Researcher: The starting design is a 64-residue minibinder against the acyl-CoA thioester hydrolase YbgC from Aeromonadales.

Target sequence: MSFTINARVYYEDTDAGGIVYHANYLKFTERARTDWLRQLDISQDKMLKEGVGFVISRINARFIKSARLDDMLTISCIPVRVRRVGISFFQQIFNDSGELLFEMECDIAYLDLKKGLPMRMDGPAMDFALSQVPADISDMRVK

Starting design: MIIVELRNLRNELRGEWEADDEEEARDIVELIIQFGRPVGPPREVRDGDRLTVYERRADDPDAR

Folding the sequences together gives this model.
Amino acid sequence: MSFTINARVYYEDTDAGGIVYHANYLKFTERARTDWLRQLDISQDKMLKEGVGFVISRINARFIKSARLDDMLTISCIPVRVRRVGISFFQQIFNDSGELLFEMECDIAYLDLKKGLPMRMDGPAMDFALSQVPADISDMRVK
Amino acid sequence: MIIVELRNLRNELRGEWEADDEEEARDIVELIIQFGRPVGPPREVRDGDRLTVYERRADDPDAR
Repeated sequence: MSFTINARVYYEDTDAGGIVYHANYLKFTERARTDWLRQLDISQDKMLKEGVGFVISRINARFIKSARLDDMLTISCIPVRVRRVGISFFQQIFNDSGELLFEMECDIAYLDLKKGLPMRMDGPAMDFALSQVPADISDMRVK
Repeated sequence: MIIVELRNLRNELRGEWEADDEEEARDIVELIIQFGRPVGPPREVRDGDRLTVYERRADDPDAR
């Protein structure tokens, strides 16, 4: 079972036609990554105390079908590649009917935020992240 | 093993990363280029930071 969060589409997320504005899909997926990263137990305290954190280095996104006002969305967050300096995610957004609306590949990097230089995740964080990589990733693209 | 080094104009080590393969080394280099920030002196001097990528060999322990 993949890690997921839920979000309802509010007026603030939509344009005049009641359809989610394209940039706001990235806000939804960002929330899912933030919640996923919290499981590493480094996201908030590290950023505040040690000046380290995750930043996006690459996004590849597909807009498949519109989300509309008052939809209840399910947003997935699946780590598909873990390195000491970063994580690649595959994320999808579904509506109540289970229709796929949006998907993206997202690479994030673990950085010293002052210097902008890569940092290595510690052993426990690495162990957890690796444990969450699915054994069969090919099913997420094509069967 | 592949090593990525970042040094300043004074040849001082600013960072060193081990990579298991060329793909990881390239990822590290690209992150440094994309996000790296000058540290220390005024902007005229920061242009001299240097990245070096090399393979650390262990073909013979004759390091004396």

How does the binder sit?

Modeller: Its first helix lies against the target's strands and nearby loops. Binder F35 nestles among target V55, S57, L111 and G116, while binder L6, W17, I28, L31 and I32 cover a nonpolar patch formed by target V85, A109, L117 and P118. The binder's acidic D20, D21, E23, E24 and D27 form salt bridges along target R81, R83 and R84. All structures and binding changes here are computed predictions, not laboratory measurements.

Researcher: What does E24D do to the starting design?

Modeller: It is predicted to be neutral. The shorter acid still rests against target R83 and moves its salt bridge there from R84, while binder D20 loses its own bridge to R84. The starting design remains the parent sequence, the best so far and the basis for each comparison.

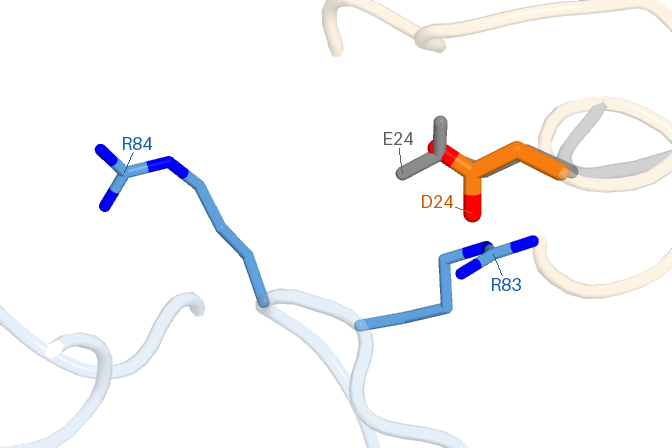
E24D beside target R83 and R84, with the old side chain gray, the new one orange and target residues blue. In every panel, a dashed line is a polar contact in that particular model; the text goes by what most predictions agree on, which may be fewer bonds.

Researcher: And R14Q/D27A?

Modeller: Predicted binding is essentially unchanged, so neither is kept. Binder position 14 only grazes target L117 either way. A27 gives up a salt bridge to target R81 and leans on R83, suggesting that this bridge is dispensable here.

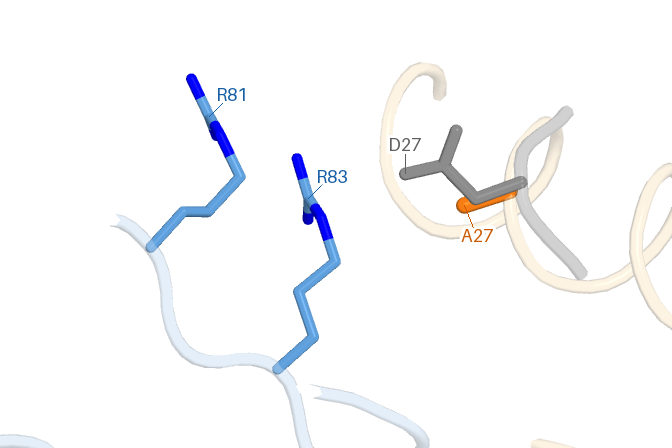
D27A with target R81 and R83.

Researcher: What happens with F35L?

Modeller: Predicted affinity falls, and F35 stays. The variant has no reliable bound arrangement, so its contacts are unknown. Leucine may fill the space among target V55, S57, L111 and G116 less well than the flat ring.

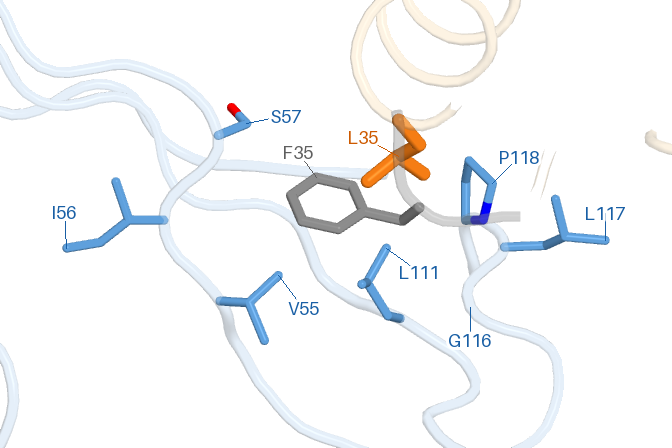
F35L with target V55, I56, S57, L111, G116, L117 and P118.

Researcher: How about E16Q, in the second strand?

Modeller: Computed binding holds level, and the parent sequence stands. Acid and amide alike merely brush target R120, so the charge probably contributes little.

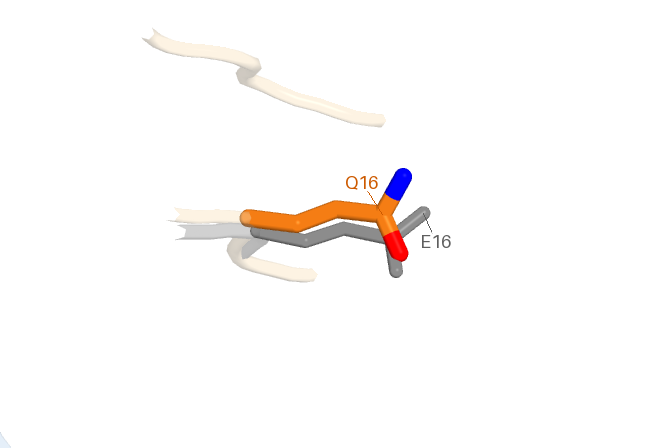
E16Q, with no target residue near enough to draw.

Researcher: What does F35A give?

Modeller: Computed binding goes down sharply, and the mutation is dropped. The binder cannot be placed with confidence. Alanine removes the whole ring, presumably sacrificing more nonpolar packing than leucine does.

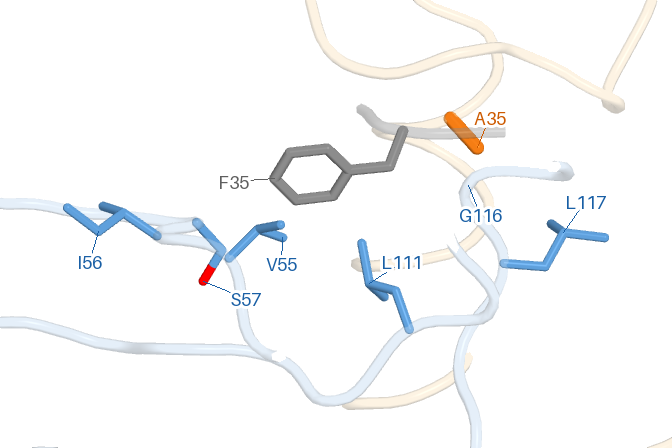
F35A with target V55, I56, S57, L111, G116 and L117.

Researcher: And E23Y/E24N/F35W together?

Modeller: The combination is predicted to be strongly deleterious and is discarded. It removes acids that pair with target R81, R83 and R84, and enlarges the ring at binder position 35. Lost attraction or crowding could be responsible, but no dependable pose emerges to distinguish them.

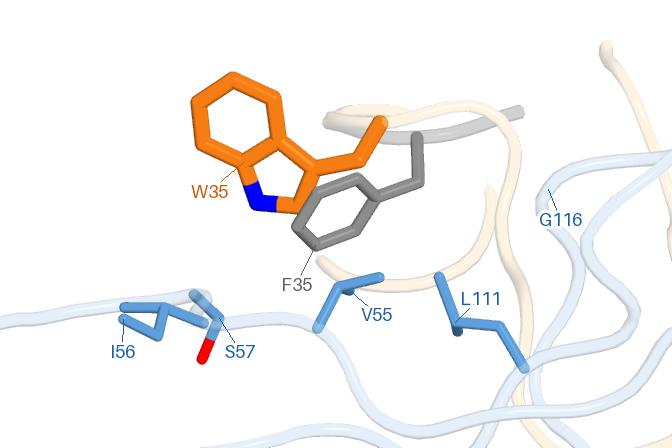
F35W laid onto the earlier design's pose, with target V55, I56, S57, L111 and G116.

Researcher: What comes of D21N/D27E/D49N?

Modeller: Predicted affinity rises, and this becomes the parent sequence. The longer E27 keeps the salt bridge to target R81 and also lies against and pairs with R83. Binder N21 gives up its bridge to R83, and loop position 49 has no lasting target contact before or after.

Elsewhere, binder E23 and E24 lose bridges to target R83 and R84 respectively, and binder G36 loses a backbone hydrogen bond to target G116. With such mixed changes, no single mutation earns the credit.

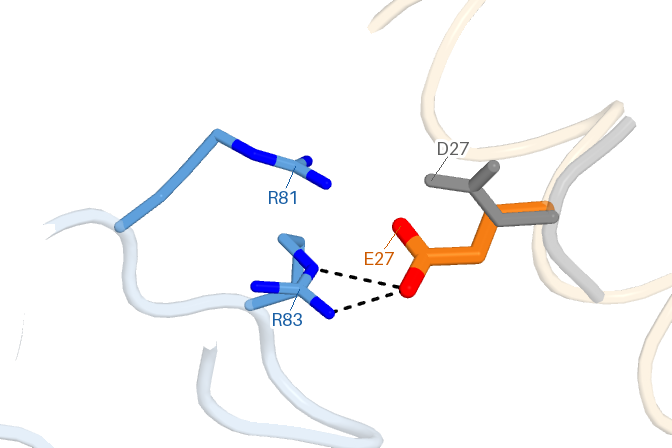
D27E with target R81 and R83.

Researcher: From there, what does E18W/E27D do?

Modeller: It is predicted to be neutral and is not adopted. Binder E18, now paired with target R120, becomes a tryptophan linked to that residue by a backbone hydrogen bond. D27 still bridges target R81 and R83, hinting that glutamate's extra length is not essential.

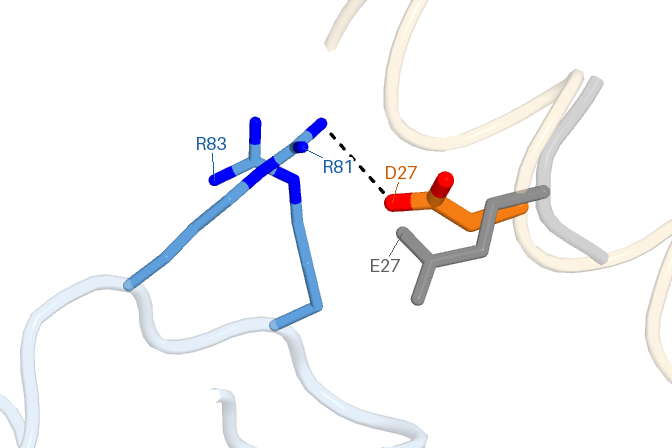
E27D with target R81 and R83.

Researcher: How does A19L/I28L fare?

Modeller: Predicted affinity stays about the same, so neither carries forward. Binder L19 just reaches target R84 and V85, where alanine has no steady contact, and position 28 shifts from target V85 to P118. That may simply exchange one nonpolar contact for another.

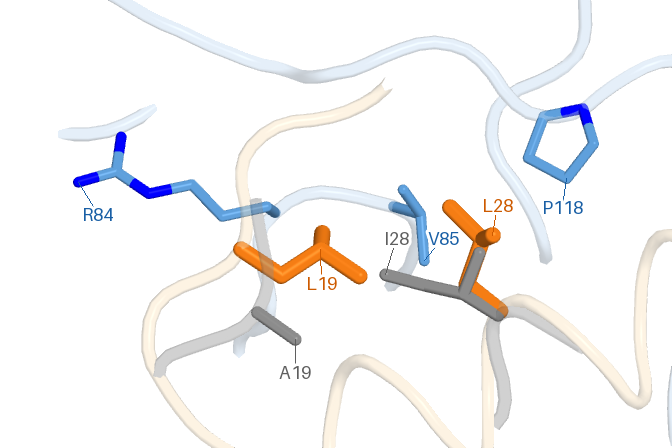
I28L and A19L with target R84, V85 and P118.

Researcher: What about W17H/A19Y?

Modeller: Predicted binding is reduced, and the pair is set aside. Binder W17 covers target L117 and P118 and hydrogen-bonds to the P118 backbone, whereas histidine rests on target R120. Binder Y19 gains contact with target R84 and V85, but binder I32 leaves L117. Losing the large indole is a plausible cause, though this round does not isolate it.

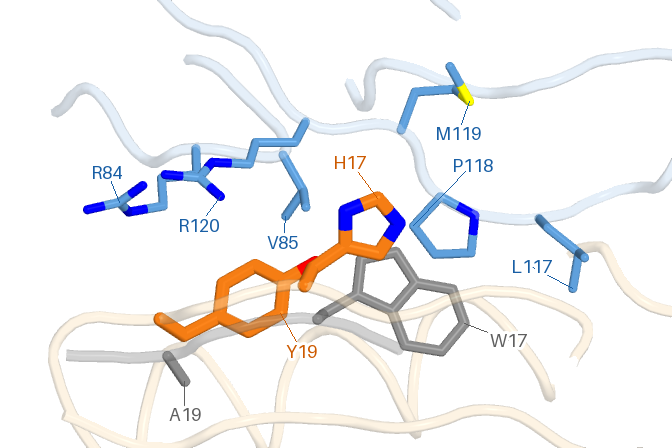
W17H and A19Y with target R84, V85, L117, P118, M119 and R120.

Researcher: And I32D, in the first helix?

Modeller: It is predicted to be deleterious, so I32 stays. Isoleucine sits against target L117 and P118, while aspartate scarcely reaches L117, and binder L6 loses that residue too. Binder G36 regains its backbone bond to target G116, but a charge on this nonpolar patch probably costs more.

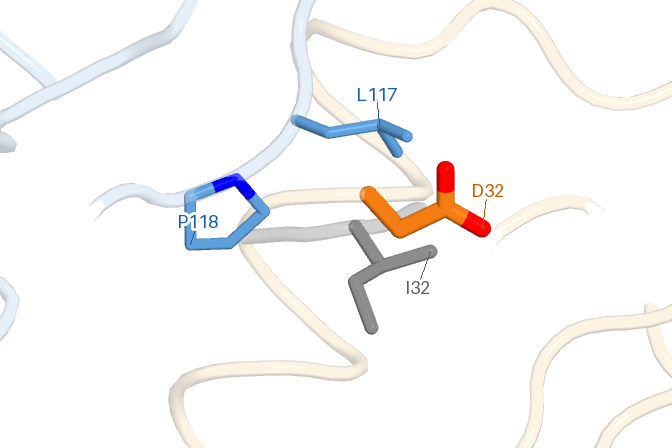
I32D with target L117 and P118.

Researcher: What is the result for E18S/F35Y?

Modeller: Computed binding goes down, leaving the parent sequence in place. Binder S18 replaces a salt bridge to target R120 with a hydrogen bond. Y35 bonds to the backbone of target I56 but loses S57. Binder Q34 also leaves target S57, and binder L31 leaves target V85. The added hydroxyl may shift the helix, although E18S could contribute.

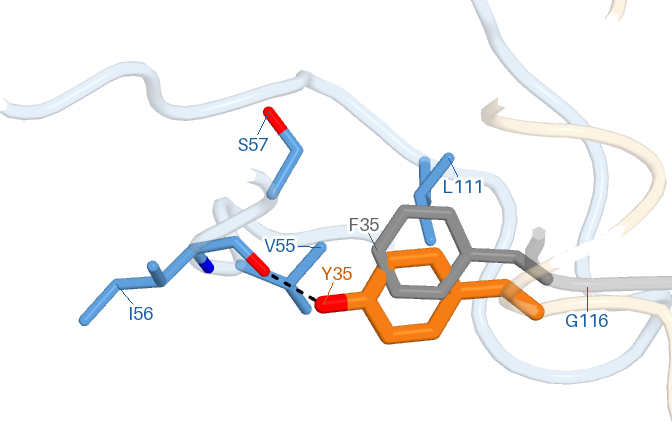
F35Y with target V55, I56, S57, L111 and G116.

Researcher: And I32L/F35Y?

Modeller: Predicted affinity falls here too, and neither is kept. Binder L32 holds target P118 but not L117. Y35 again bonds to the target I56 backbone, now losing S57 and G116. Binder L6 parts from target L117, and binder I28 and L31 from target V85. Both tyrosine variants seem to trade packing for a hydrogen bond, though neither tests F35Y alone.

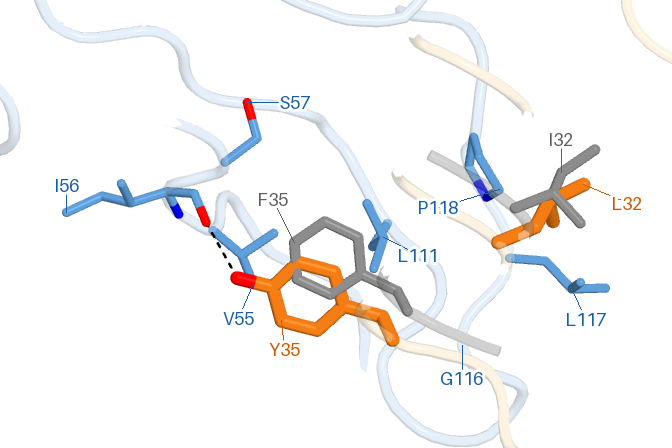
F35Y and I32L with target V55, I56, S57, L111, G116, L117 and P118.

Researcher: What does A63P do, near the binder's C-terminus?

Modeller: Predicted binding is unchanged, and alanine remains. Neither residue makes steady contact with the target from this loop.

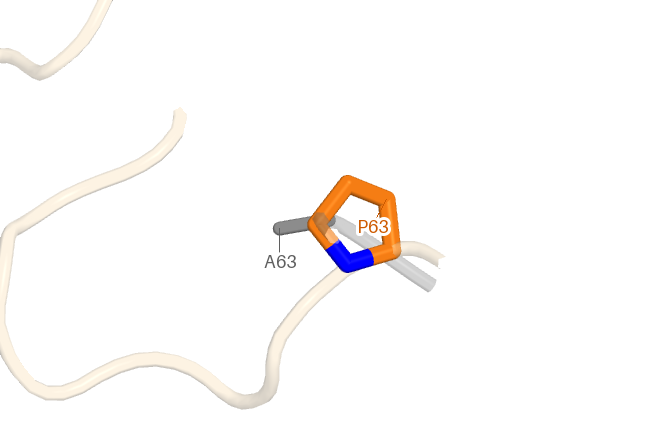
A63P, with no target residue close enough to show.

Researcher: How about E24D/A63D?

Modeller: Predicted binding is improved, and both join the parent sequence. Binder E24 only skims target R83 and R84 in this background, whereas D24 forms a salt bridge with R81 and rests against R83. Position 63 still has no steady target contact, and binder L31 loses target V85.

E24D alone is predicted to be neutral in the starting design, so the gain could reflect the changed neighbours, the added charge of D63, or both.

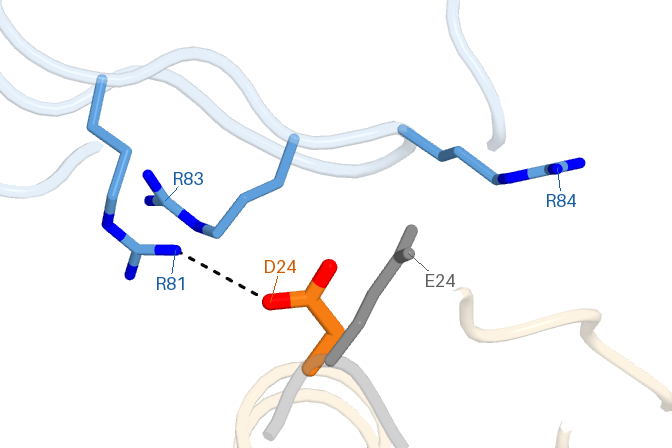
E24D with target R81, R83 and R84.

Researcher: What happens with E55L, in the fourth strand?

Modeller: Computed binding goes up substantially, and L55 is carried forward. The contacts do not explain it: neither side chain steadily touches the target, and binder W17 even loses contact with target L117. Leucine suits a strand better than glutamate and might stabilize the binder's fold, but that is conjecture.

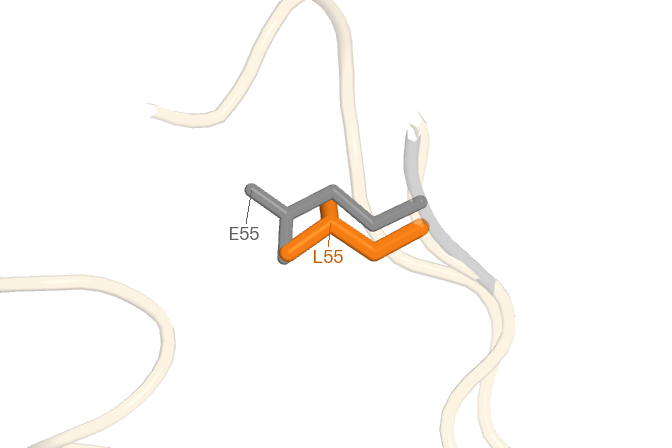
E55L, with no target residue within drawing distance.

Researcher: And E27W/L31Y/F35L?

Modeller: Predicted affinity falls steeply, so the parent sequence stands. Binder W27 touches target R83 and D107 but cannot keep the salt bridge to R83. Y31 adds target S57 and V85 to A109 and P118, while L35 retains only target L111. Binder E18 and D24 also lose their bridges to target R84 and R81 respectively. The added bulk apparently cannot replace the charge pairing and the F35 ring.

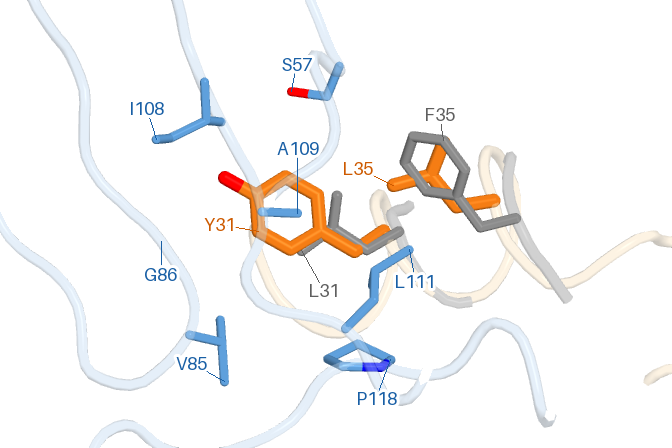
L31Y and F35L with target S57, V85, G86, I108, A109, L111 and P118.

Researcher: What does Q34N change?

Modeller: It is predicted to be neutral, and Q34 is retained. Glutamine lies against target S57 and hydrogen-bonds to its backbone. The shorter asparagine makes no lasting contact, so those interactions appear to add little.

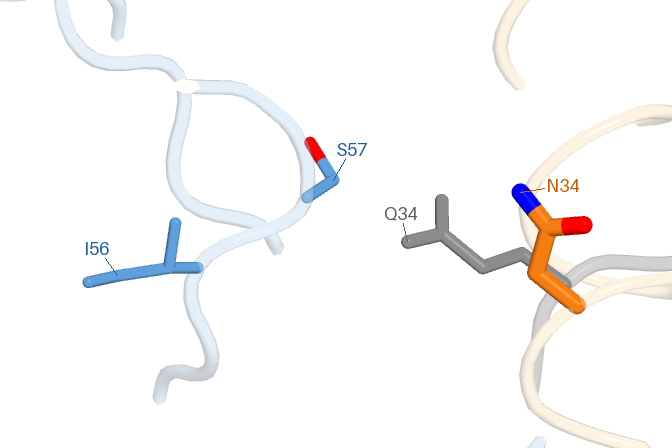
Q34N with target I56 and S57.

Researcher: Which design is best overall?

Modeller: The one carrying D21N/E24D/D27E/D49N/E55L/A63D. Its predicted binding is greatly improved over the start, and its interface is modelled with confidence.

Final design: MIIVELRNLRNELRGEWEADNEEDAREIVELIIQFGRPVGPPREVRDGNRLTVYLRRADDPDDR

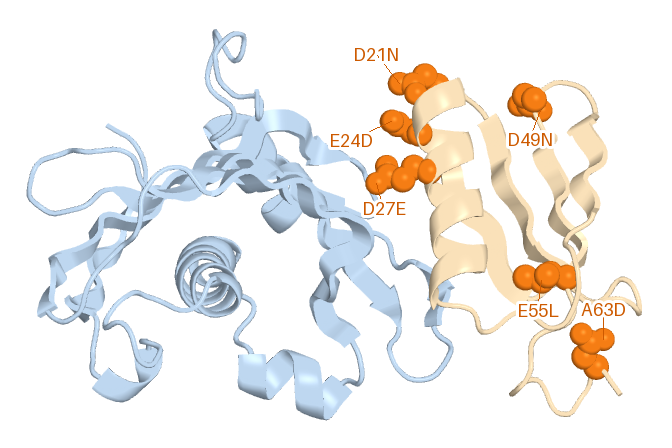
The whole final complex, with the target pale blue, the binder pale orange and side chains that differ from the start as orange spheres.

Researcher: What does this target want from a binder?

Modeller: The predictions favor phenylalanine at binder position 35, among target V55, S57, L111 and G116. Beside it, they favor nonpolar cover for target A109, L117 and P118, supplied by binder L6, W17, L31 and I32, with W17 also bonding to the P118 backbone. Binder G36, R37 and R57 add hydrogen bonds to the target backbone from K114 to G116.

Facing target R81, R83 and R84, they favor acidic side chains, here binder E18, D20, D24 and E27, though individual pairings can shift. Away from the interface, they prefer leucine to glutamate at binder position 55.

They disfavor leucine or alanine at binder position 35 and aspartate at 32. Tyrosine or tryptophan at 35, histidine at 17 and aromatics replacing the helix's acids also look unfavorable, though that evidence comes only from combined mutations.